# Reading the interface of a minibinder for a ribonuclease P protein

The binder covered a stretch of β-sheet on the ribonuclease P protein component from Planctomycetota. Leucines and a tyrosine made the middle of this surface hydrophobic, while its borders were rich in charged side chains, especially arginine.

Target sequence: MPSSRFTFGAEDRLKGRTAFSEVHAGRTRRESGPLLLYALPNGLDRLRLGLSVGRRCGNAVRRNRLKRLLRETFRLNRGSWPVGYDLLVVVRPHEELSLAAYATHLESAIQRLDETWRKRSRKPTTPPTDDPSPPAA

The starting binder, a helical protein of 91 residues: SEEELEKMSDEELERYAERRLRIIFEALGLGSPVLPNLEEQAQILKDLLEEAIEDPEQYSPKFLRAAIRAYRRMIRELERQIAEKEAEEAQ

Predicted complex (target, then binder):
């Protein structure tokens, strides 16, 4: 039996917006220190954190400790970061850092991801001051 | 928006959560030209499920339940694919 059964019709409109996001999402990820980040616009006025600590980071005790440190860093600092994204943070093997160091890495990656998404999704075609359109070479 | 999410049925929210996660996996390169690692995808989903259960602060209860159901279904599907792949290799 075919196993893929997705909804009908209604997704055509989401398909258009989703296709735009999919094209740009494949090119939008940032590393900072031991962290690999991805951000997907969510249409909300807040950030949502998804966190994955790879098994190479250590045993369950160590991985849970890293998760707690990153959750705490996120909660303490998210009020000053751009909002409107679902974040996935993938943690690679590393020696444990301070909360301040994790905050620096998260902030750097989140701000760069925000800048990239803002440029892609809201590029105003305001009245051009100069709009020469020479043919492509 | 939050209002649009609140109006969705449980099934619609499940599909929404699943679709967003698929987009993220493709962006991470799990769906790139490099063959996807099914065990890594399953582990990422298990980590996300664990995070949602342990620290649900950022989710409405309705969305959280839908996301948990979506994550569990996706994990089961990946585990079935892993088992099928192993059975084929044993033959």

All structures and binding effects here were computed from modelled interfaces, and none was measured. Each step made substitutions in the parent sequence, meaning the best binder up to that point.

## 1. p.Glu2Tyr/p.Ile44His

Binder Glu2, in helix 1, lay against target Leu44 and formed a salt bridge with Arg46. Binder Ile44, in helix 3, touched target Ser52. Against the parent sequence, p.Glu2Tyr/p.Ile44His was predicted to make a far poorer binder. The variant could not be placed reliably on the target. Either the lost charge or a polar ring near the hydrophobic sheet could have been responsible.

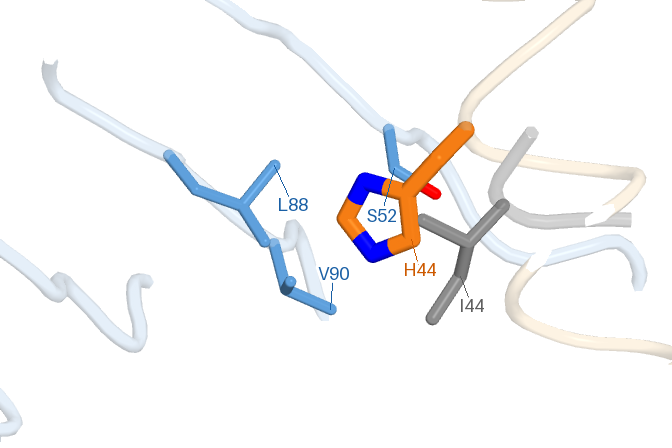
The p.Ile44His site, with the old side chain in gray, the new one in orange, and target Ser52, Leu88 and Val90 in blue. Dashes in these pictures mark polar contacts in a single prediction; only those that persist from model to model count as bonds in the text.

## 2. p.Ala27Leu/p.Tyr59Met

Binder Ala27, in helix 2, sat against target Ala25 and Tyr38, and the binder's loop residue Tyr59 rested on target Arg48. Introducing p.Ala27Leu/p.Tyr59Met sharply lowered predicted binding. No dependable complex emerged. Leucine may have crowded a tight spot, or methionine may have been a poor replacement for a ring lying against arginine.

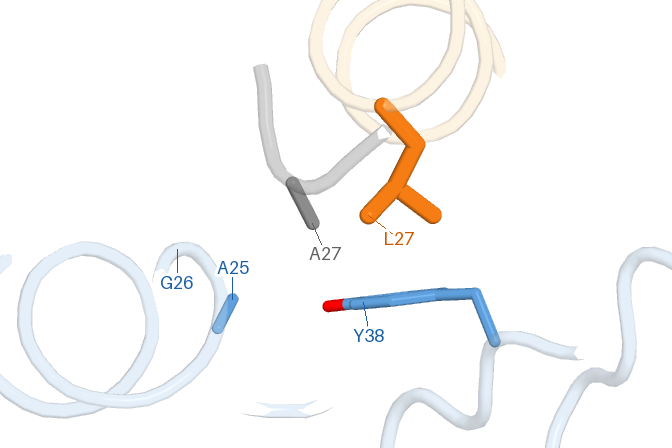
The p.Ala27Leu substitution beside target Ala25, Gly26 and Tyr38.

## 3. p.Phe25Met/p.Gln43Arg

Binder Phe25, in helix 2, had no consistent target contact, while Gln43, in helix 3, leaned on target Arg55. The modelled grip of the p.Phe25Met/p.Gln43Arg variant loosened greatly, and its position became uncertain. Repulsion between arginines was plausible, as was disturbed packing within the binder.

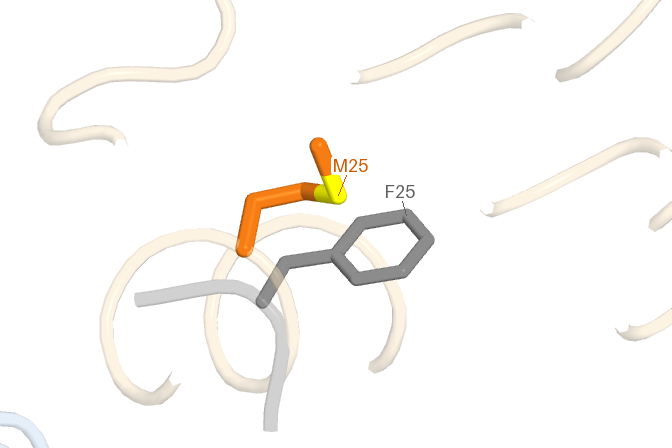
The p.Phe25Met substitution, with no target residue near enough to be drawn.

## 4. p.Gln43Arg/p.Glu50Leu

Along binder helix 3, Gln43 met target Arg55, and Glu50 paired with target Lys67. Under p.Gln43Arg/p.Glu50Leu, computed affinity went down steeply, leaving no trustworthy contacts to inspect. Both substitutions made the helix less negative opposite a basic patch. Arg43 was a suspect shared with step 3, but it was never tested alone.

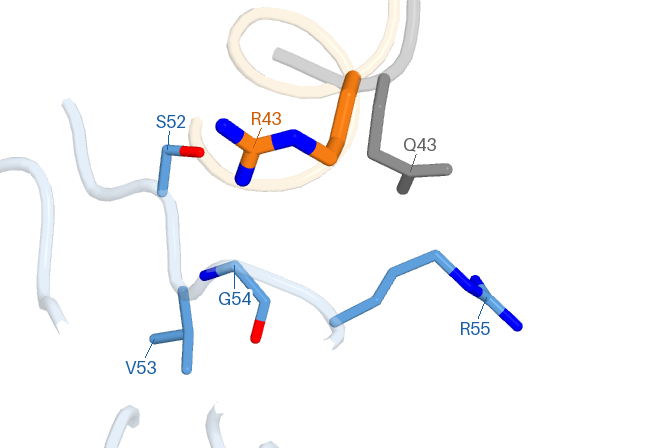
The p.Gln43Arg substitution near target Ser52, Val53, Gly54 and Arg55.

## 5. p.Ile23Glu

Binder Ile23, in helix 2, nestled against target Glu22 and Leu40. The p.Ile23Glu variant was expected to bind far less strongly. Its placement was unresolved, but glutamate would presumably have given up hydrophobic contact and brought a negative charge close to target Glu22.

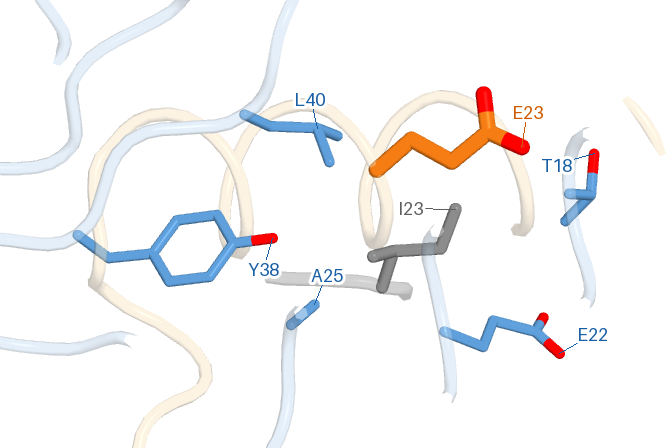
The p.Ile23Glu substitution among target Glu22, Tyr38 and Leu40.

## 6. p.Ser1Val/p.Arg20Tyr

The binder's terminal Ser1 only grazed target Gly43 and Leu44. Its Arg20, in helix 2, hydrogen-bonded to the backbone of target Leu40 and Pro41, lay along Leu40 and Asn42, and formed a salt bridge with Asp86, although the like-charged target Arg48 was close. Compared with the parent sequence, p.Ser1Val/p.Arg20Tyr was predicted to leave a much poorer binder, with no reliable bound arrangement. Tyrosine cannot reproduce arginine's polar network, which seemed the likelier cause, though the pair did not separate the effects.

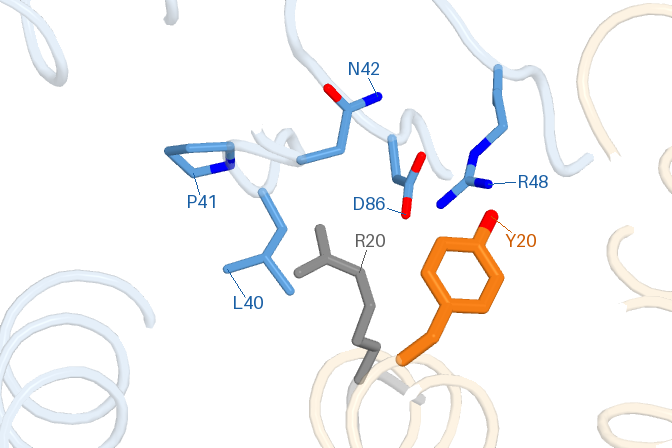
The p.Arg20Tyr substitution with target Leu40, Pro41, Asn42, Arg48 and Asp86.

## 7. p.Ile23Val

This step returned to binder Ile23 and its contact with target Glu22 and Leu40. Introducing p.Ile23Val greatly lowered predicted binding, and the complex was poorly defined. Valine is hydrophobic too, but one carbon smaller. Together with step 5, this suggested that the position needed reach as well as nonpolar character.

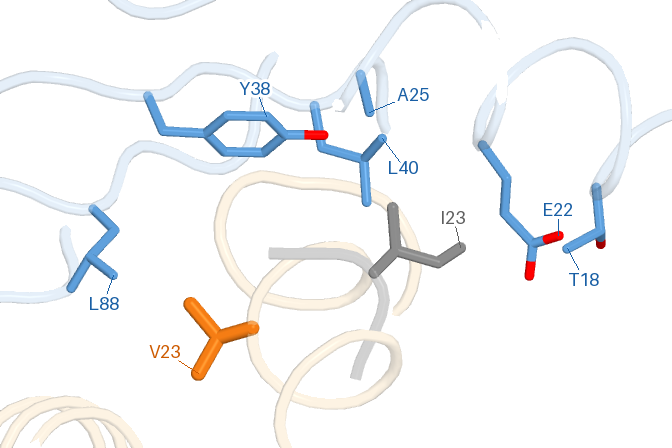
The p.Ile23Val substitution facing target Glu22, Tyr38, Leu40 and Leu88.

## 8. p.Ser1Asn/p.Asp47Pro

Binder Ser1 brushed target Gly43 and Leu44, while Asp47, in helix 3, touched and hydrogen-bonded to target Ser52. The computed grip of the p.Ser1Asn/p.Asp47Pro variant loosened severely. No convincing placement was found. Proline cannot make that hydrogen bond and tends to break helices, so it was the more probable cause, although Asn1 could not be excluded.

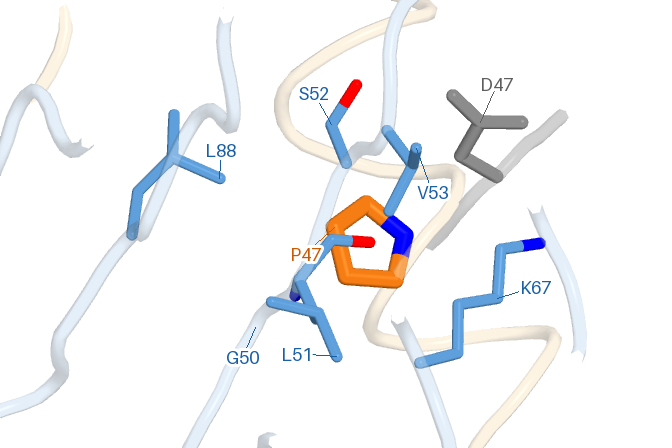
The p.Asp47Pro substitution near target Leu51, Ser52 and Lys67.

## 9. p.Tyr16Phe

Binder Tyr16, in helix 2, made only glancing contact with target Asn42. Under p.Tyr16Phe, predicted affinity went far down, and the binder's position was uncertain. So light a contact did not explain the cost of removing a hydroxyl group. The starting design remained the parent sequence.

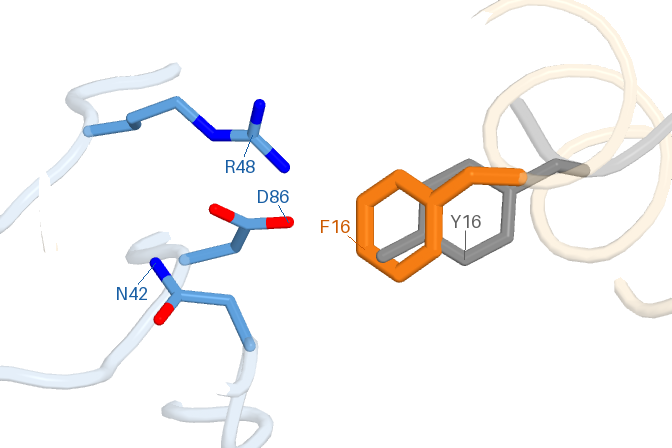
The p.Tyr16Phe substitution beside target Asn42, Arg48 and Asp86.

## 10. p.Arg19Leu/p.Phe63Glu

Binder Arg19, in helix 2, skimmed target Glu22, and Phe63, in helix 4, rested on target Arg48. The p.Arg19Leu/p.Phe63Glu variant was expected to bind more strongly and became the parent sequence. The binder shifted, Leu19 made no lasting contact, and Glu63 formed a salt bridge with target Arg48. That charge pairing was an attractive explanation, but neither substitution was tested alone.

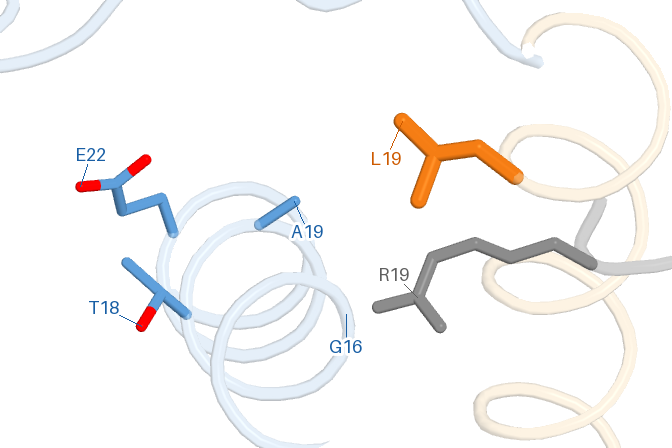
The p.Arg19Leu substitution near target Thr18, Ala19 and Glu22.

## 11. p.Asp55Tyr

Binder Asp55 lay in a loop, without a regular partner on the target. Against the parent sequence, p.Asp55Tyr was predicted to make a better binder, and it was carried forward. Tyr55 had no regular partner either, but the binder moved, so that its Arg15 paired with target Glu11 and its Leu28 pressed against target Arg29. The benefit was therefore probably indirect.

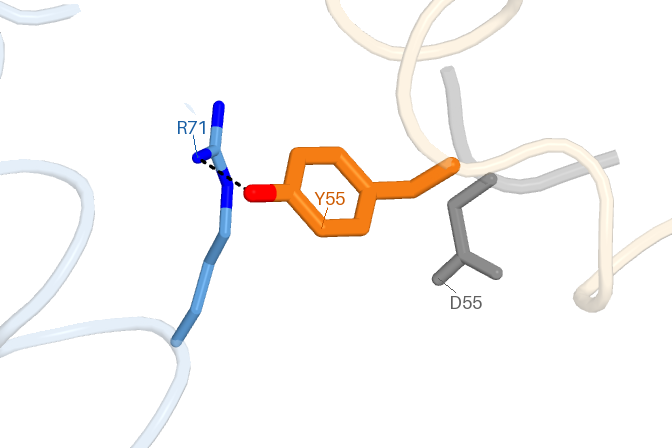
The p.Asp55Tyr substitution with target Arg71.

## 12. p.Ala27Gly

In the new parent sequence, binder Ala27 touched target Tyr38. Introducing p.Ala27Gly left predicted binding about the same, and the variant was not kept. Gly27 lightly brushed target Ala25, Arg29 and Tyr38, and a shift separated binder Arg15 from target Glu11. The alanine methyl group appeared dispensable.

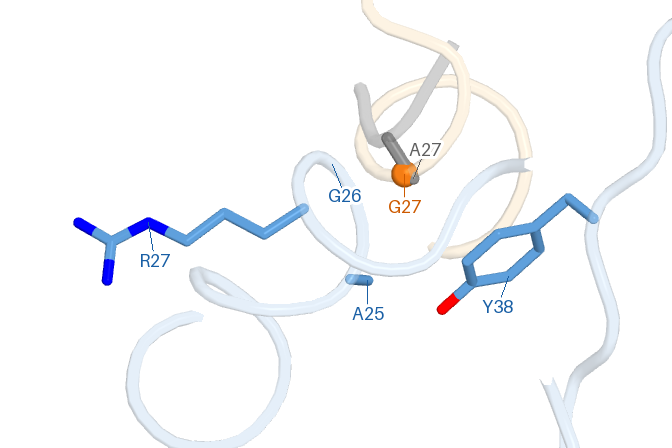
The p.Ala27Gly substitution beside target Ala25, Gly26, Arg27 and Tyr38.

## 13. p.Arg20Leu

Binder Arg20 still held the backbone of target Leu40 and Pro41, touched Asn42 and paired with Asp86. The modelled grip of the p.Arg20Leu variant loosened drastically, so the parent sequence stood. Leu20 found no stable contact. As the binder moved, its Gln58 gained a backbone hydrogen bond to target Arg48, but its Glu2 and Arg15 lost their salt bridges to target Arg46 and Glu11. This isolated substitution supported the reading of step 6: the site seemed to need arginine's charge and hydrogen-bond donors.

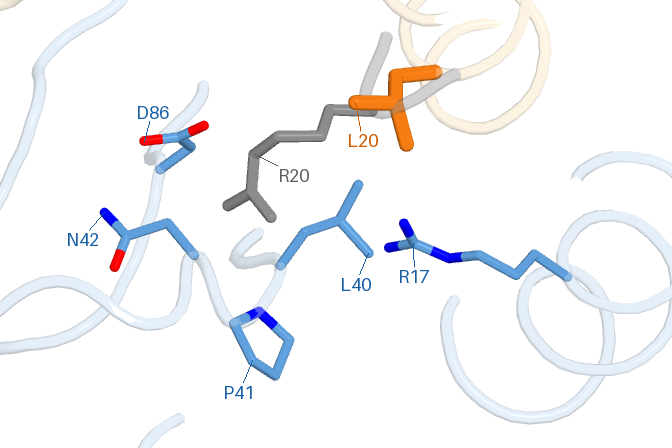
The p.Arg20Leu substitution with target Leu40, Pro41, Asn42 and Asp86.

## 14. p.Glu50Asn/p.Glu51Asp

Binder Glu50 and Glu51, in helix 3, formed salt bridges with target Lys67 and Arg71, respectively. Under p.Glu50Asn/p.Glu51Asp, computed affinity held roughly steady, and the parent sequence was retained. Asn50 lost the lysine, while Asp51 kept the arginine, touched target Leu51 and hydrogen-bonded to its backbone. In the shifted complex, binder Ile23 reached target Phe20 and the backbone of binder Gly31 hydrogen-bonded to target Arg29, but binder Arg15 lost its salt bridge. Gains and losses may have cancelled.

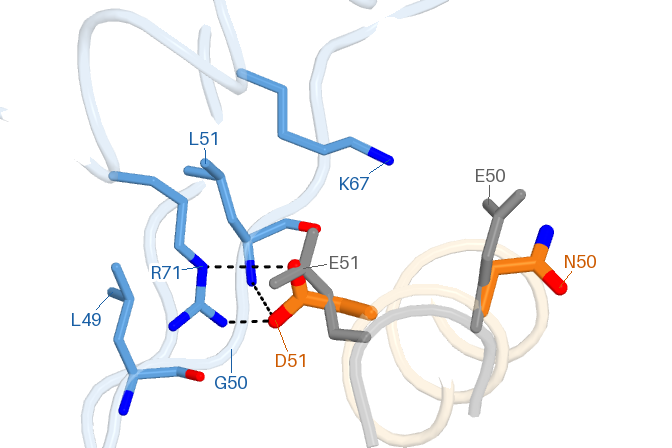
The p.Glu50Asn/p.Glu51Asp substitutions near target Leu51, Lys67 and Arg71.

## 15. p.Leu19Arg/p.Ala27Gly

In binder helix 2, Leu19 had no persistent target contact, and Ala27 lay against target Tyr38. The p.Leu19Arg/p.Ala27Gly variant was predicted to bind more strongly and became the parent sequence. The restored Arg19 made no persistent contact, and Gly27 only grazed target Ala25, Gly26, Arg29 and Tyr38. The binder shifted, and its Leu28 no longer pressed on target Arg29. Since glycine alone had been neutral, Arg19 probably helped, at least alongside Gly27, but the contacts did not show how.

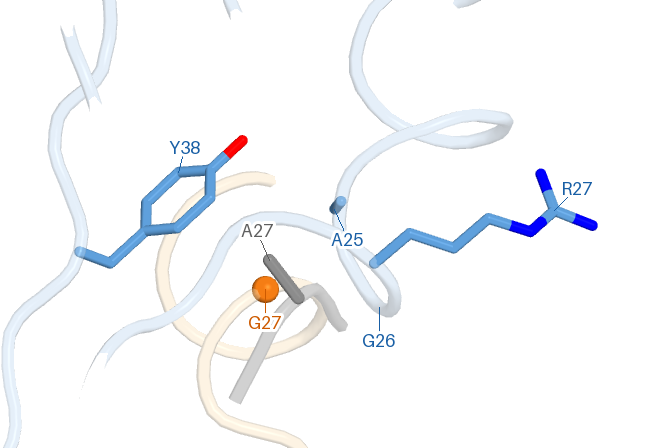
The p.Ala27Gly site with target Ala25, Gly26, Arg27 and Tyr38.

## 16. p.Glu4Ala

Binder Glu4, in helix 1, did not consistently touch the target. Against the parent sequence, p.Glu4Ala was predicted to leave binding essentially unchanged, and it was not adopted. After a shift, Ala4 brushed target Pro134 and Pro135, and binder Tyr16 met target Ser133. These contacts with a probably flexible tail seemed to add little.

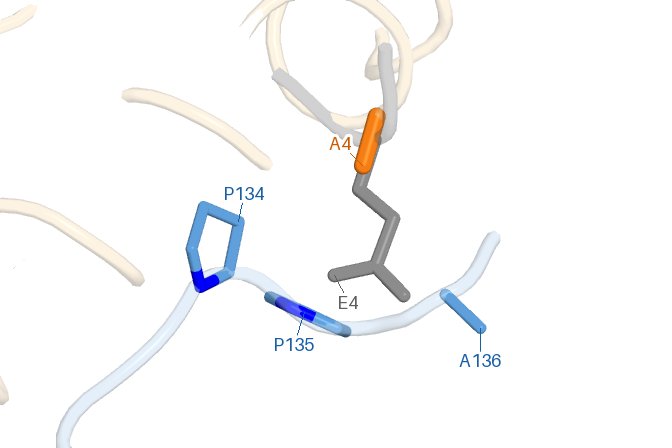
The p.Glu4Ala substitution near target Pro134, Pro135 and Ala136.

## What this target wanted from a binder

The best design came from step 15: SEEELEKMSDEELERYAERRLRIIFEGLGLGSPVLPNLEEQAQILKDLLEEAIEYPEQYSPKELRAAIRAYRRMIRELERQIAEKEAEEAQ

It differed from the start by p.Ala27Gly/p.Asp55Tyr/p.Phe63Glu and was predicted to bind far better, with a confidently modelled interface.

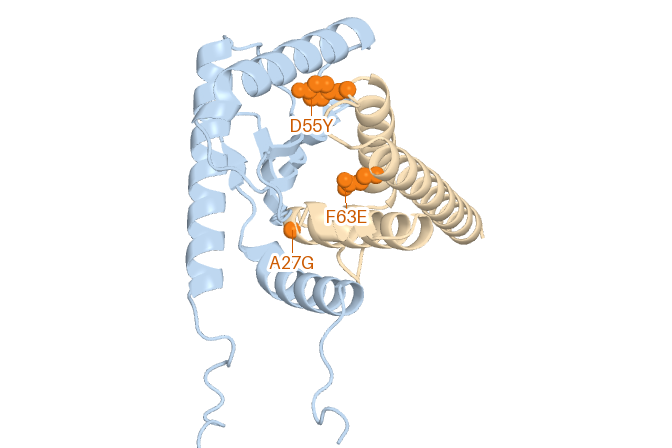
The whole final complex, with the target in pale blue, the binder in pale orange and the side chains that differ from the start as orange spheres.

The predictions favored a hydrophobic center, with binder Ile23, Ile24, Phe25, Leu28, Ile44 and Leu48 covering target Leu36, Tyr38, Leu40 and Leu88. Single substitutions argued most clearly for isoleucine at binder position 23 and arginine at 20, the latter anchored to target Asp86 and the nearby backbone. They also favored tyrosine at binder positions 16 and 55, for reasons that direct contacts did not reveal.

Around that center, the favored design offered acidic side chains to the basic rim: binder Glu2 to target Arg46, Glu63 to Arg48, Glu50 to Lys67, and Glu51 and Glu54 to Arg71. Binder Asp47 supplied a hydrogen bond to target Ser52. Asn50 with Asp51 was tolerated in the binder, and position 27 accepted alanine or glycine.

The predictions argued against shortening or charging binder Ile23, replacing Arg20, or removing the hydroxyl of Tyr16. More tentatively, because these were tested only in pairs, they disfavored bulk at binder position 27, positive charge at 43, histidine at 44 and proline at 47.